The target is an AraC effector-binding domain-containing protein from Bacillota.

Target sequence: MEYRIENLDFDLKIIGKGKVVKTNRAFKTIPTLWSGSKKDGFMQQLIELSWEEPKCTLESLLGVCGKEAAIMDDEFTYFMGVRYDGEVPNDMETFFITHSTWAVFPGIGNAWKRLYTEWVPNSGYELADIPCIECYYPPKHKPRNELWVPIIPK

Starting nanobody, numbered sequentially along the chain: QVQLVESGGGLVQAGGSLRLSCAASGFTSGIRAMAWFRRAPGKEREFVAAIRTSGGRTYYADSVKGRFTISRDHAKNTVSLQMNSLRPEDTAVYYCAAYFGPLWLLFIYPDSGYWGQGTRVTVSA

The predicted pose of the binder on its target:
Amino acid sequence: MEYRIENLDFDLKIIGKGKVVKTNRAFKTIPTLWSGSKKDGFMQQLIELSWEEPKCTLESLLGVCGKEAAIMDDEFTYFMGVRYDGEVPNDMETFFITHSTWAVFPGIGNAWKRLYTEWVPNSGYELADIPCIECYYPPKHKPRNELWVPIIPK
Amino acid sequence: QVQLVESGGGLVQAGGSLRLSCAASGFTSGIRAMAWFRRAPGKEREFVAAIRTSGGRTYYADSVKGRFTISRDHAKNTVSLQMNSLRPEDTAVYYCAAYFGPLWLLFIYPDSGYWGQGTRVTVSA
């Protein structure tokens, strides 16, 4: 399973919108959220904001996979956003991640399928208690997408 | 290595009952959920039922609600599926799965868990 390590020596600021999704409906709801954001202009708004600060790490559309809520284990927050350090629009929210270390996997679906059964048991890393990030790159980028998994060094 | 072994499959007439069992062995600390899936001939794998290891909350596909009951034996690291009022359309290979990650992985990426080899259930008219 191919991966790389990334160390973020800065606080990661992501702006966008969070939505609570039902765990057993997420496979349908999340794609609908993204397609809706394309239709209502939210996706384009995110893209344009990311262009105001070119050449930053995680310069892509981001899906932040929040923790399941403690009271309602069958729901979690999915945050659609971009990395952006400027003034936050009034209709958007901010998500902060402090200095952190990441294992980065090309191919989101393959990464999720193998993470807990293949990679975690054999890697020697513990997972950090912060959300995973799904990175969706523009159509000509290779890889098309990446999974960022937070880790604690050995 | 985590291993899952299903048992209890067989041939049964419509309206009958079967109880499937799944025993987990190996390094099972950290299992967050166990689930049953099934695959009918020529069809895609579908979710049947799941149970959380903490709190015992259960989840069922609409097609089996009220007929199937998932339960877990804490002492034996086993999960069971009591299947009542069986129908010919319940005919499938039934698979046990165990998940170490967040619960939502079960529903989005079923292959993210450990899987057994399956047990065959045939429901005759």

All structures and binding outcomes here are computed predictions, with no experiment behind them.

## Trial 1: R52K+D111W

For R52K+D111W, predicted binding is sharply down. In the starting design, our first reference, binder R52 in CDR2 forms a salt bridge with target D73, and binder D111 in CDR3 lies against target K113. Lysine shortens the reach of one charge, while tryptophan replaces the other with bulk. The variant cannot be placed reliably on the target, and either swap could be responsible.

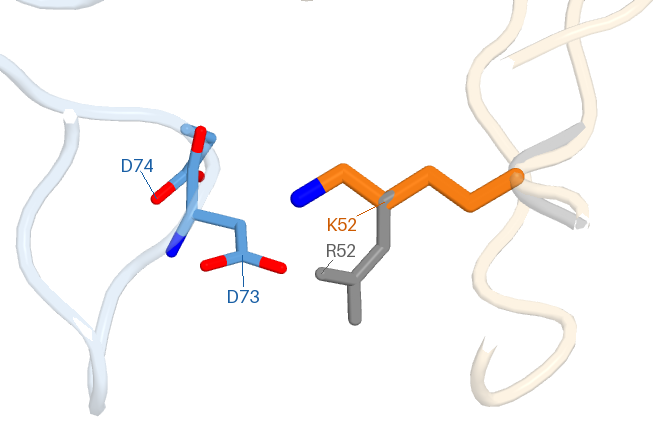
R52K, overlaid on the reference pose near target D73 and D74, with the old side chain gray, the new one orange and target residues blue. The close-ups each come from a single predicted structure, whose polar contacts are dashed; some don't hold up in repeat predictions, and the text doesn't count them.

## Trial 2: G101A+F107L

With G101A+F107L built into CDR3, the target is expected to find the binder a much looser partner. Binder G101 grazes target Y116 in the reference, and F107 rests on target T23 and N24. No convincing complex emerges. Alanine may restrict the loop's backbone, or leucine may cover less surface than the ring.

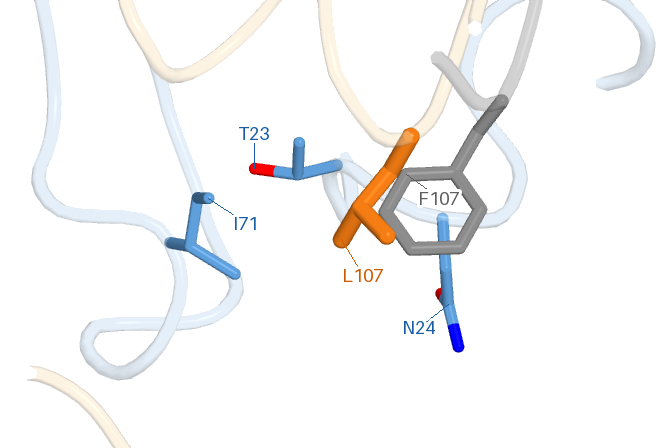
F107L beside target T23, N24 and I71.

## Trial 3: R57N+D111E

Incorporating R57N+D111E is predicted to boost affinity. In CDR2, binder position 57 gives up its packing and salt bridge with target D74 and only brushes target M72 and D73. Binder E111 stays against target K113 and adds a salt bridge to it, plausibly because glutamate reaches one methylene farther than aspartate. Both swaps enter the reference.

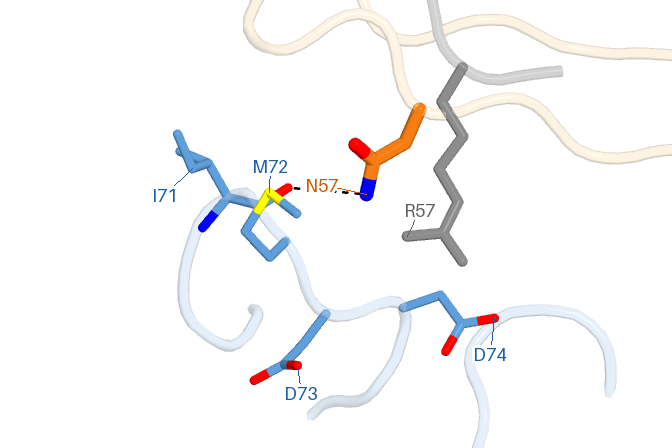
R57N beside target I71, M72, D73 and D74.

## Trial 4: A33F

The computed result for A33F is much weaker binding. Binder A33, in CDR1, has no persistent contact with the target, and the variant finds no dependable binding position. Lost contacts cannot explain this, though a large ring here might crowd the binder's own loops.

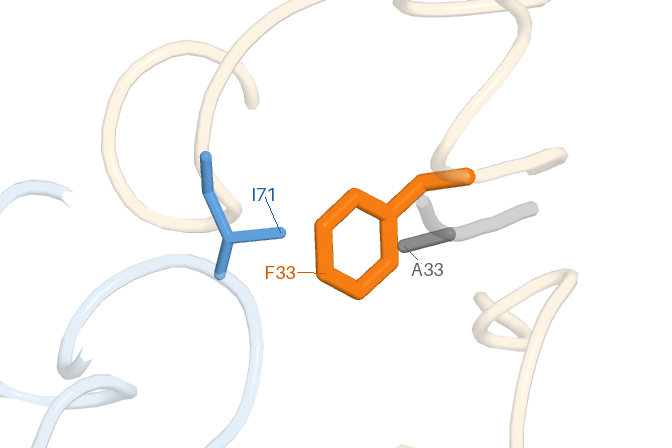
A33F with target I71.

## Trial 5: N57R

According to the prediction, N57R likely has little effect on binding. Arginine regains its packing and salt bridge with target D74. Hydrogen bonds also form from binder Y59 to target D74 and from binder Y114 to the backbone of target T117, but the backbones of binder L103 and W104 lose theirs to target E68.

The reference keeps N57. Since this variant differs from the start only by D111E, that swap probably accounts for the gain in trial 3.

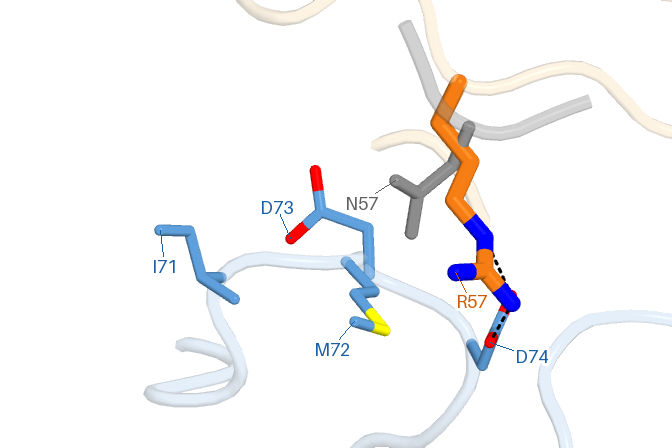
N57R beside target I71, M72, D73 and D74.

## Trial 6: E111Q+G113A

The pair E111Q+G113A falls far short of the reference in predicted binding. Glutamine lacks the charge that pairs binder E111 with target K113, while alanine adds a methyl group where binder G113, also in CDR3, skims target T117. The resulting arrangement is uncertain, and the lost charge cannot be separated from a possible need for glycine's flexibility.

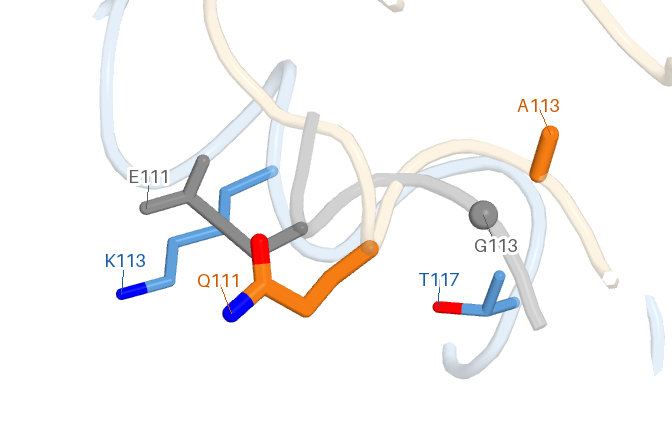
E111Q+G113A beside target K113 and T117.

## Trial 7: R32G+W104A

For R32G+W104A, predicted binding is down, and no reliable complex is obtained. Binder R32, in CDR1, makes no lasting target contact. Binder W104, in CDR3, nestles against target C65, F76 and W112, with a backbone hydrogen bond to target E68. Stripping its ring from that hydrophobic patch is a plausible cause, although R32G may also affect the result.

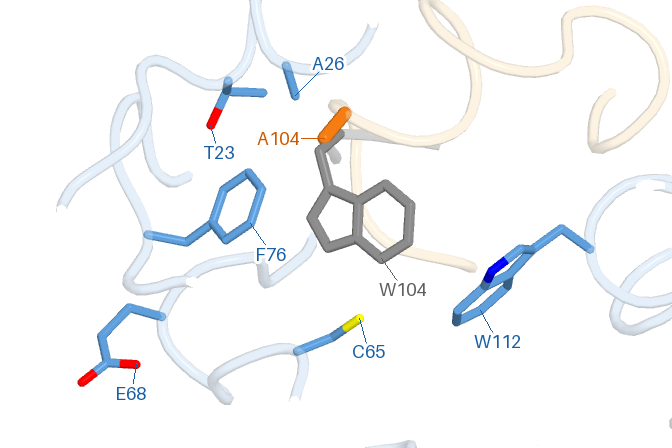
W104A among target T23, A26, C65, E68, F76 and W112.

## Trial 8: G55H+N57P

If G55H+N57P is engineered into CDR2, the target is expected to find the binder a tighter partner. Binder H55 lightly touches target D73, where glycine had no steady contact, and P57 settles against the same aspartate, which asparagine only brushed. Binder Y59 gains contact with target N24, while binder W104 loses its backbone hydrogen bond to target E68. Proline may steady the loop, but neither swap is tested alone. Both join the reference.

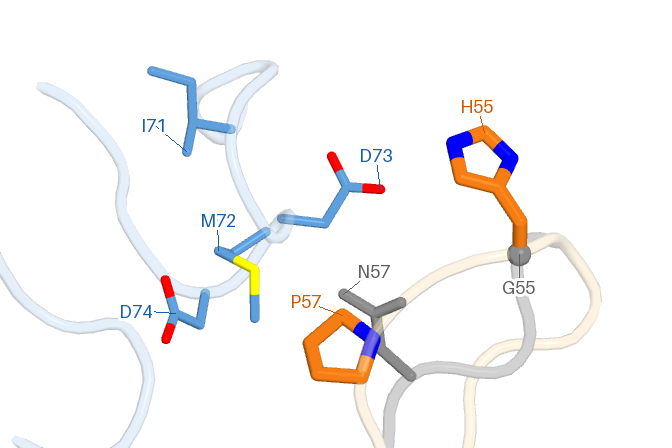
G55H+N57P beside target I71, M72, D73 and D74.

## Trial 9: W104L

Introducing W104L is predicted to reduce affinity greatly. The reference tryptophan spans target C65, F76 and W112, whereas the leucine variant has no well-defined fit. Hydrophobicity alone seems insufficient, perhaps because a short, branched side chain cannot cover the same patch.

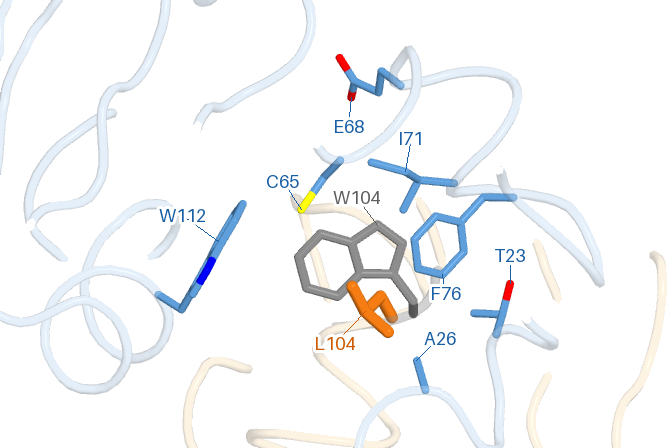
W104L among target T23, A26, C65, E68, I71, F76 and W112.

## Trial 10: W104Y

For W104Y, the computation gives weaker binding. Tyrosine keeps contact with target C65 and F76 and also lies against target E68, but no longer packs against target W112. Its smaller, more polar ring appears to replace the indole only in part.

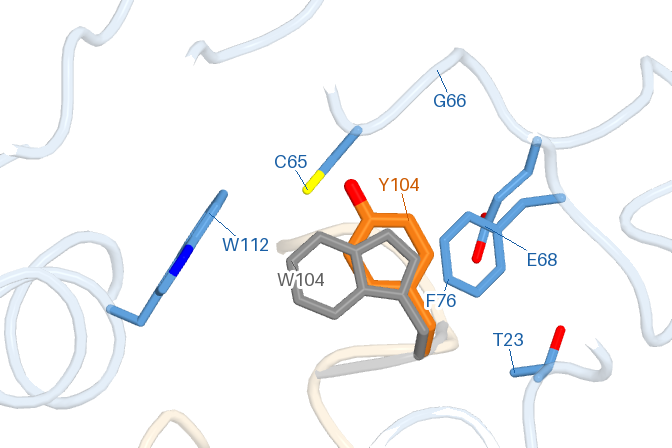
W104Y among target T23, C65, G66, E68, F76 and W112.

## Trial 11: P102M+Y109L

As modelled, P102M+Y109L likely diminishes binding severely. In the reference CDR3, P102 sits on target Y116, and Y109 covers target G109, W112 and K113. The variant's placement is too uncertain to assign contacts. Losing proline's rigidity, tyrosine's broad face, or both could unsettle the loop.

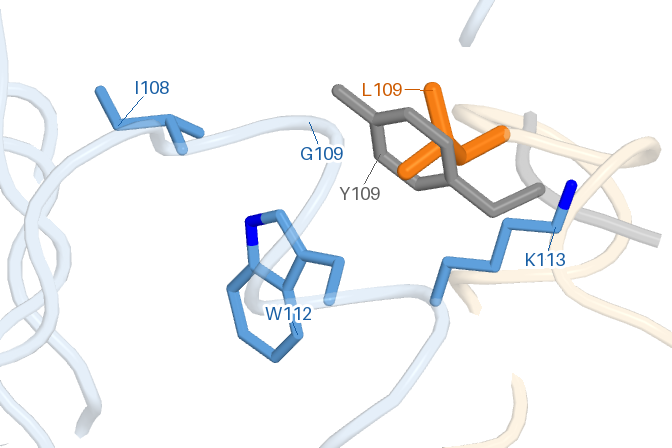
Y109L beside target I108, G109, W112 and K113.

## Trial 12: W104M

The swap W104M underperforms the reference in predicted binding. Methionine reaches the same target residues as tryptophan, C65, F76 and W112, and binder P57 gains contact with target D74. The contacts alone therefore do not explain the decline. A thin, flexible chain may fill the space less completely than a rigid indole, and the reference keeps W104.

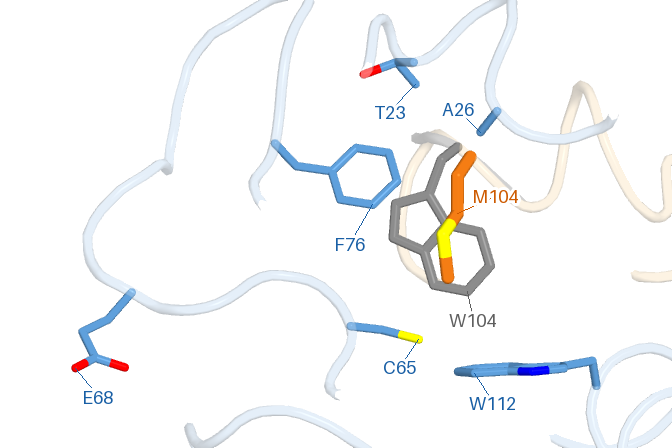
W104M among target T23, A26, C65, E68, F76 and W112.

## Trial 13: L103I+L105T

With L103I+L105T in CDR3, predicted binding drops steeply. In the reference, binder L103 leans on target T23 and hydrogen-bonds through its backbone to target E68, while binder L105 meets target W112 and Y116. The variant yields no trustworthy complex. Both replacements branch at the beta carbon, which may strain the loop, and threonine offers less nonpolar surface to the aromatic rings.

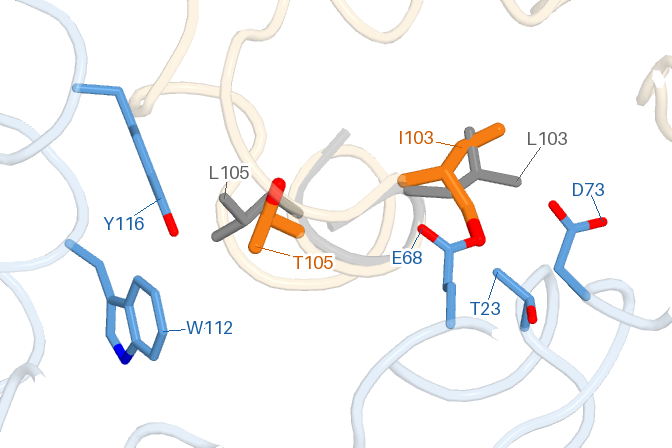
L103I+L105T among target T23, E68, D73, W112 and Y116.

## Trial 14: R52K+Y114Q

A binder carrying R52K+Y114Q is expected to be a looser partner. The salt bridge from binder position 52 shifts from target E68 to D73. In CDR3, Q114 only grazes target T117, where tyrosine rested against it. Binder W104 gains packing with target T23 and a backbone hydrogen bond to target E68, apparently without making up the difference. Neither swap is isolated, and neither is kept.

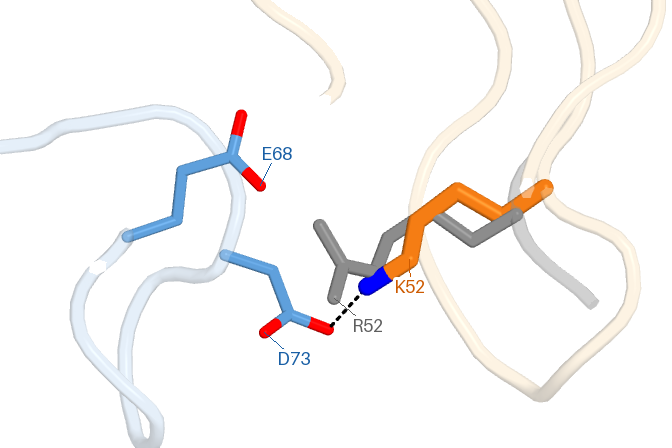
R52K beside target E68 and D73.

## Trial 15: I108R

Incorporating I108R in CDR3 is predicted to raise affinity. Arginine preserves isoleucine's contacts with target A26 and F27, extends to target I30 and forms a salt bridge with target E134. Its hydrocarbon stem seems to suit the nonpolar surface while carrying a positive tip to the acid beyond.

Binder W104 also gains packing with target T23 and E68 and recovers its backbone hydrogen bond to the latter. Binder P57 loses its packing on target D73, and binder E111 its salt bridge to target K113. The swap is carried forward.

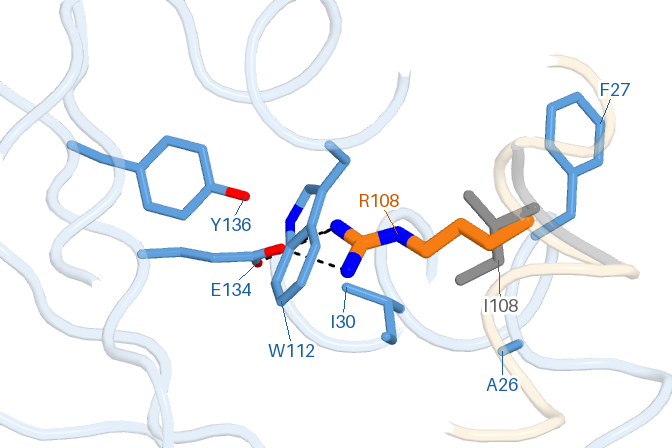
I108R among target A26, F27, I30, W112, E134 and Y136.

## What the target wants

The best design overall carries G55H+R57P+I108R+D111E. Its interface is confidently modelled, and its predicted binding is far better than that of the start.

Final sequence: QVQLVESGGGLVQAGGSLRLSCAASGFTSGIRAMAWFRRAPGKEREFVAAIRTSHGPTYYADSVKGRFTISRDHAKNTVSLQMNSLRPEDTAVYYCAAYFGPLWLLFRYPESGYWGQGTRVTVSA

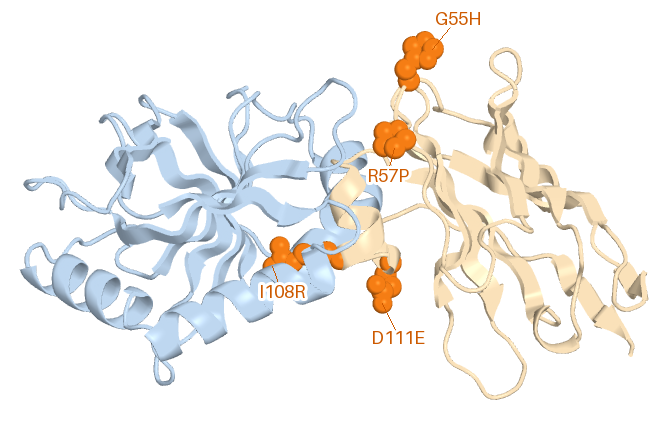
The final complex, with the target pale blue, the binder pale orange and side chains that differ from the start as orange spheres.

The predictions favor an interface carried mainly by aromatic and aliphatic side chains in CDR3. The clearest preference is for tryptophan at binder position 104, against target C65, F76 and W112. Around it, binder F100, P102 and L105 meet target Y116, binder L103 and F107 cover target T23, binder Y109 lies on target W112, and binder Y114 on target T117. Support for these neighbors comes only from contacts and paired swaps.

Long charged side chains are favored at two binder positions: arginine at 108, joining nonpolar packing to a salt bridge with target E134, and glutamate at 111, beside target K113. In CDR2, the favored binder keeps R52 paired with target E68 and Y59 against target N24 and D74, and takes H55 and P57 together.

The predictions argue against smaller side chains at binder position 104 and phenylalanine at 33. They also disfavor the tested pairs that include R52K, replace a CDR3 glycine or trim that loop's hydrophobic residues.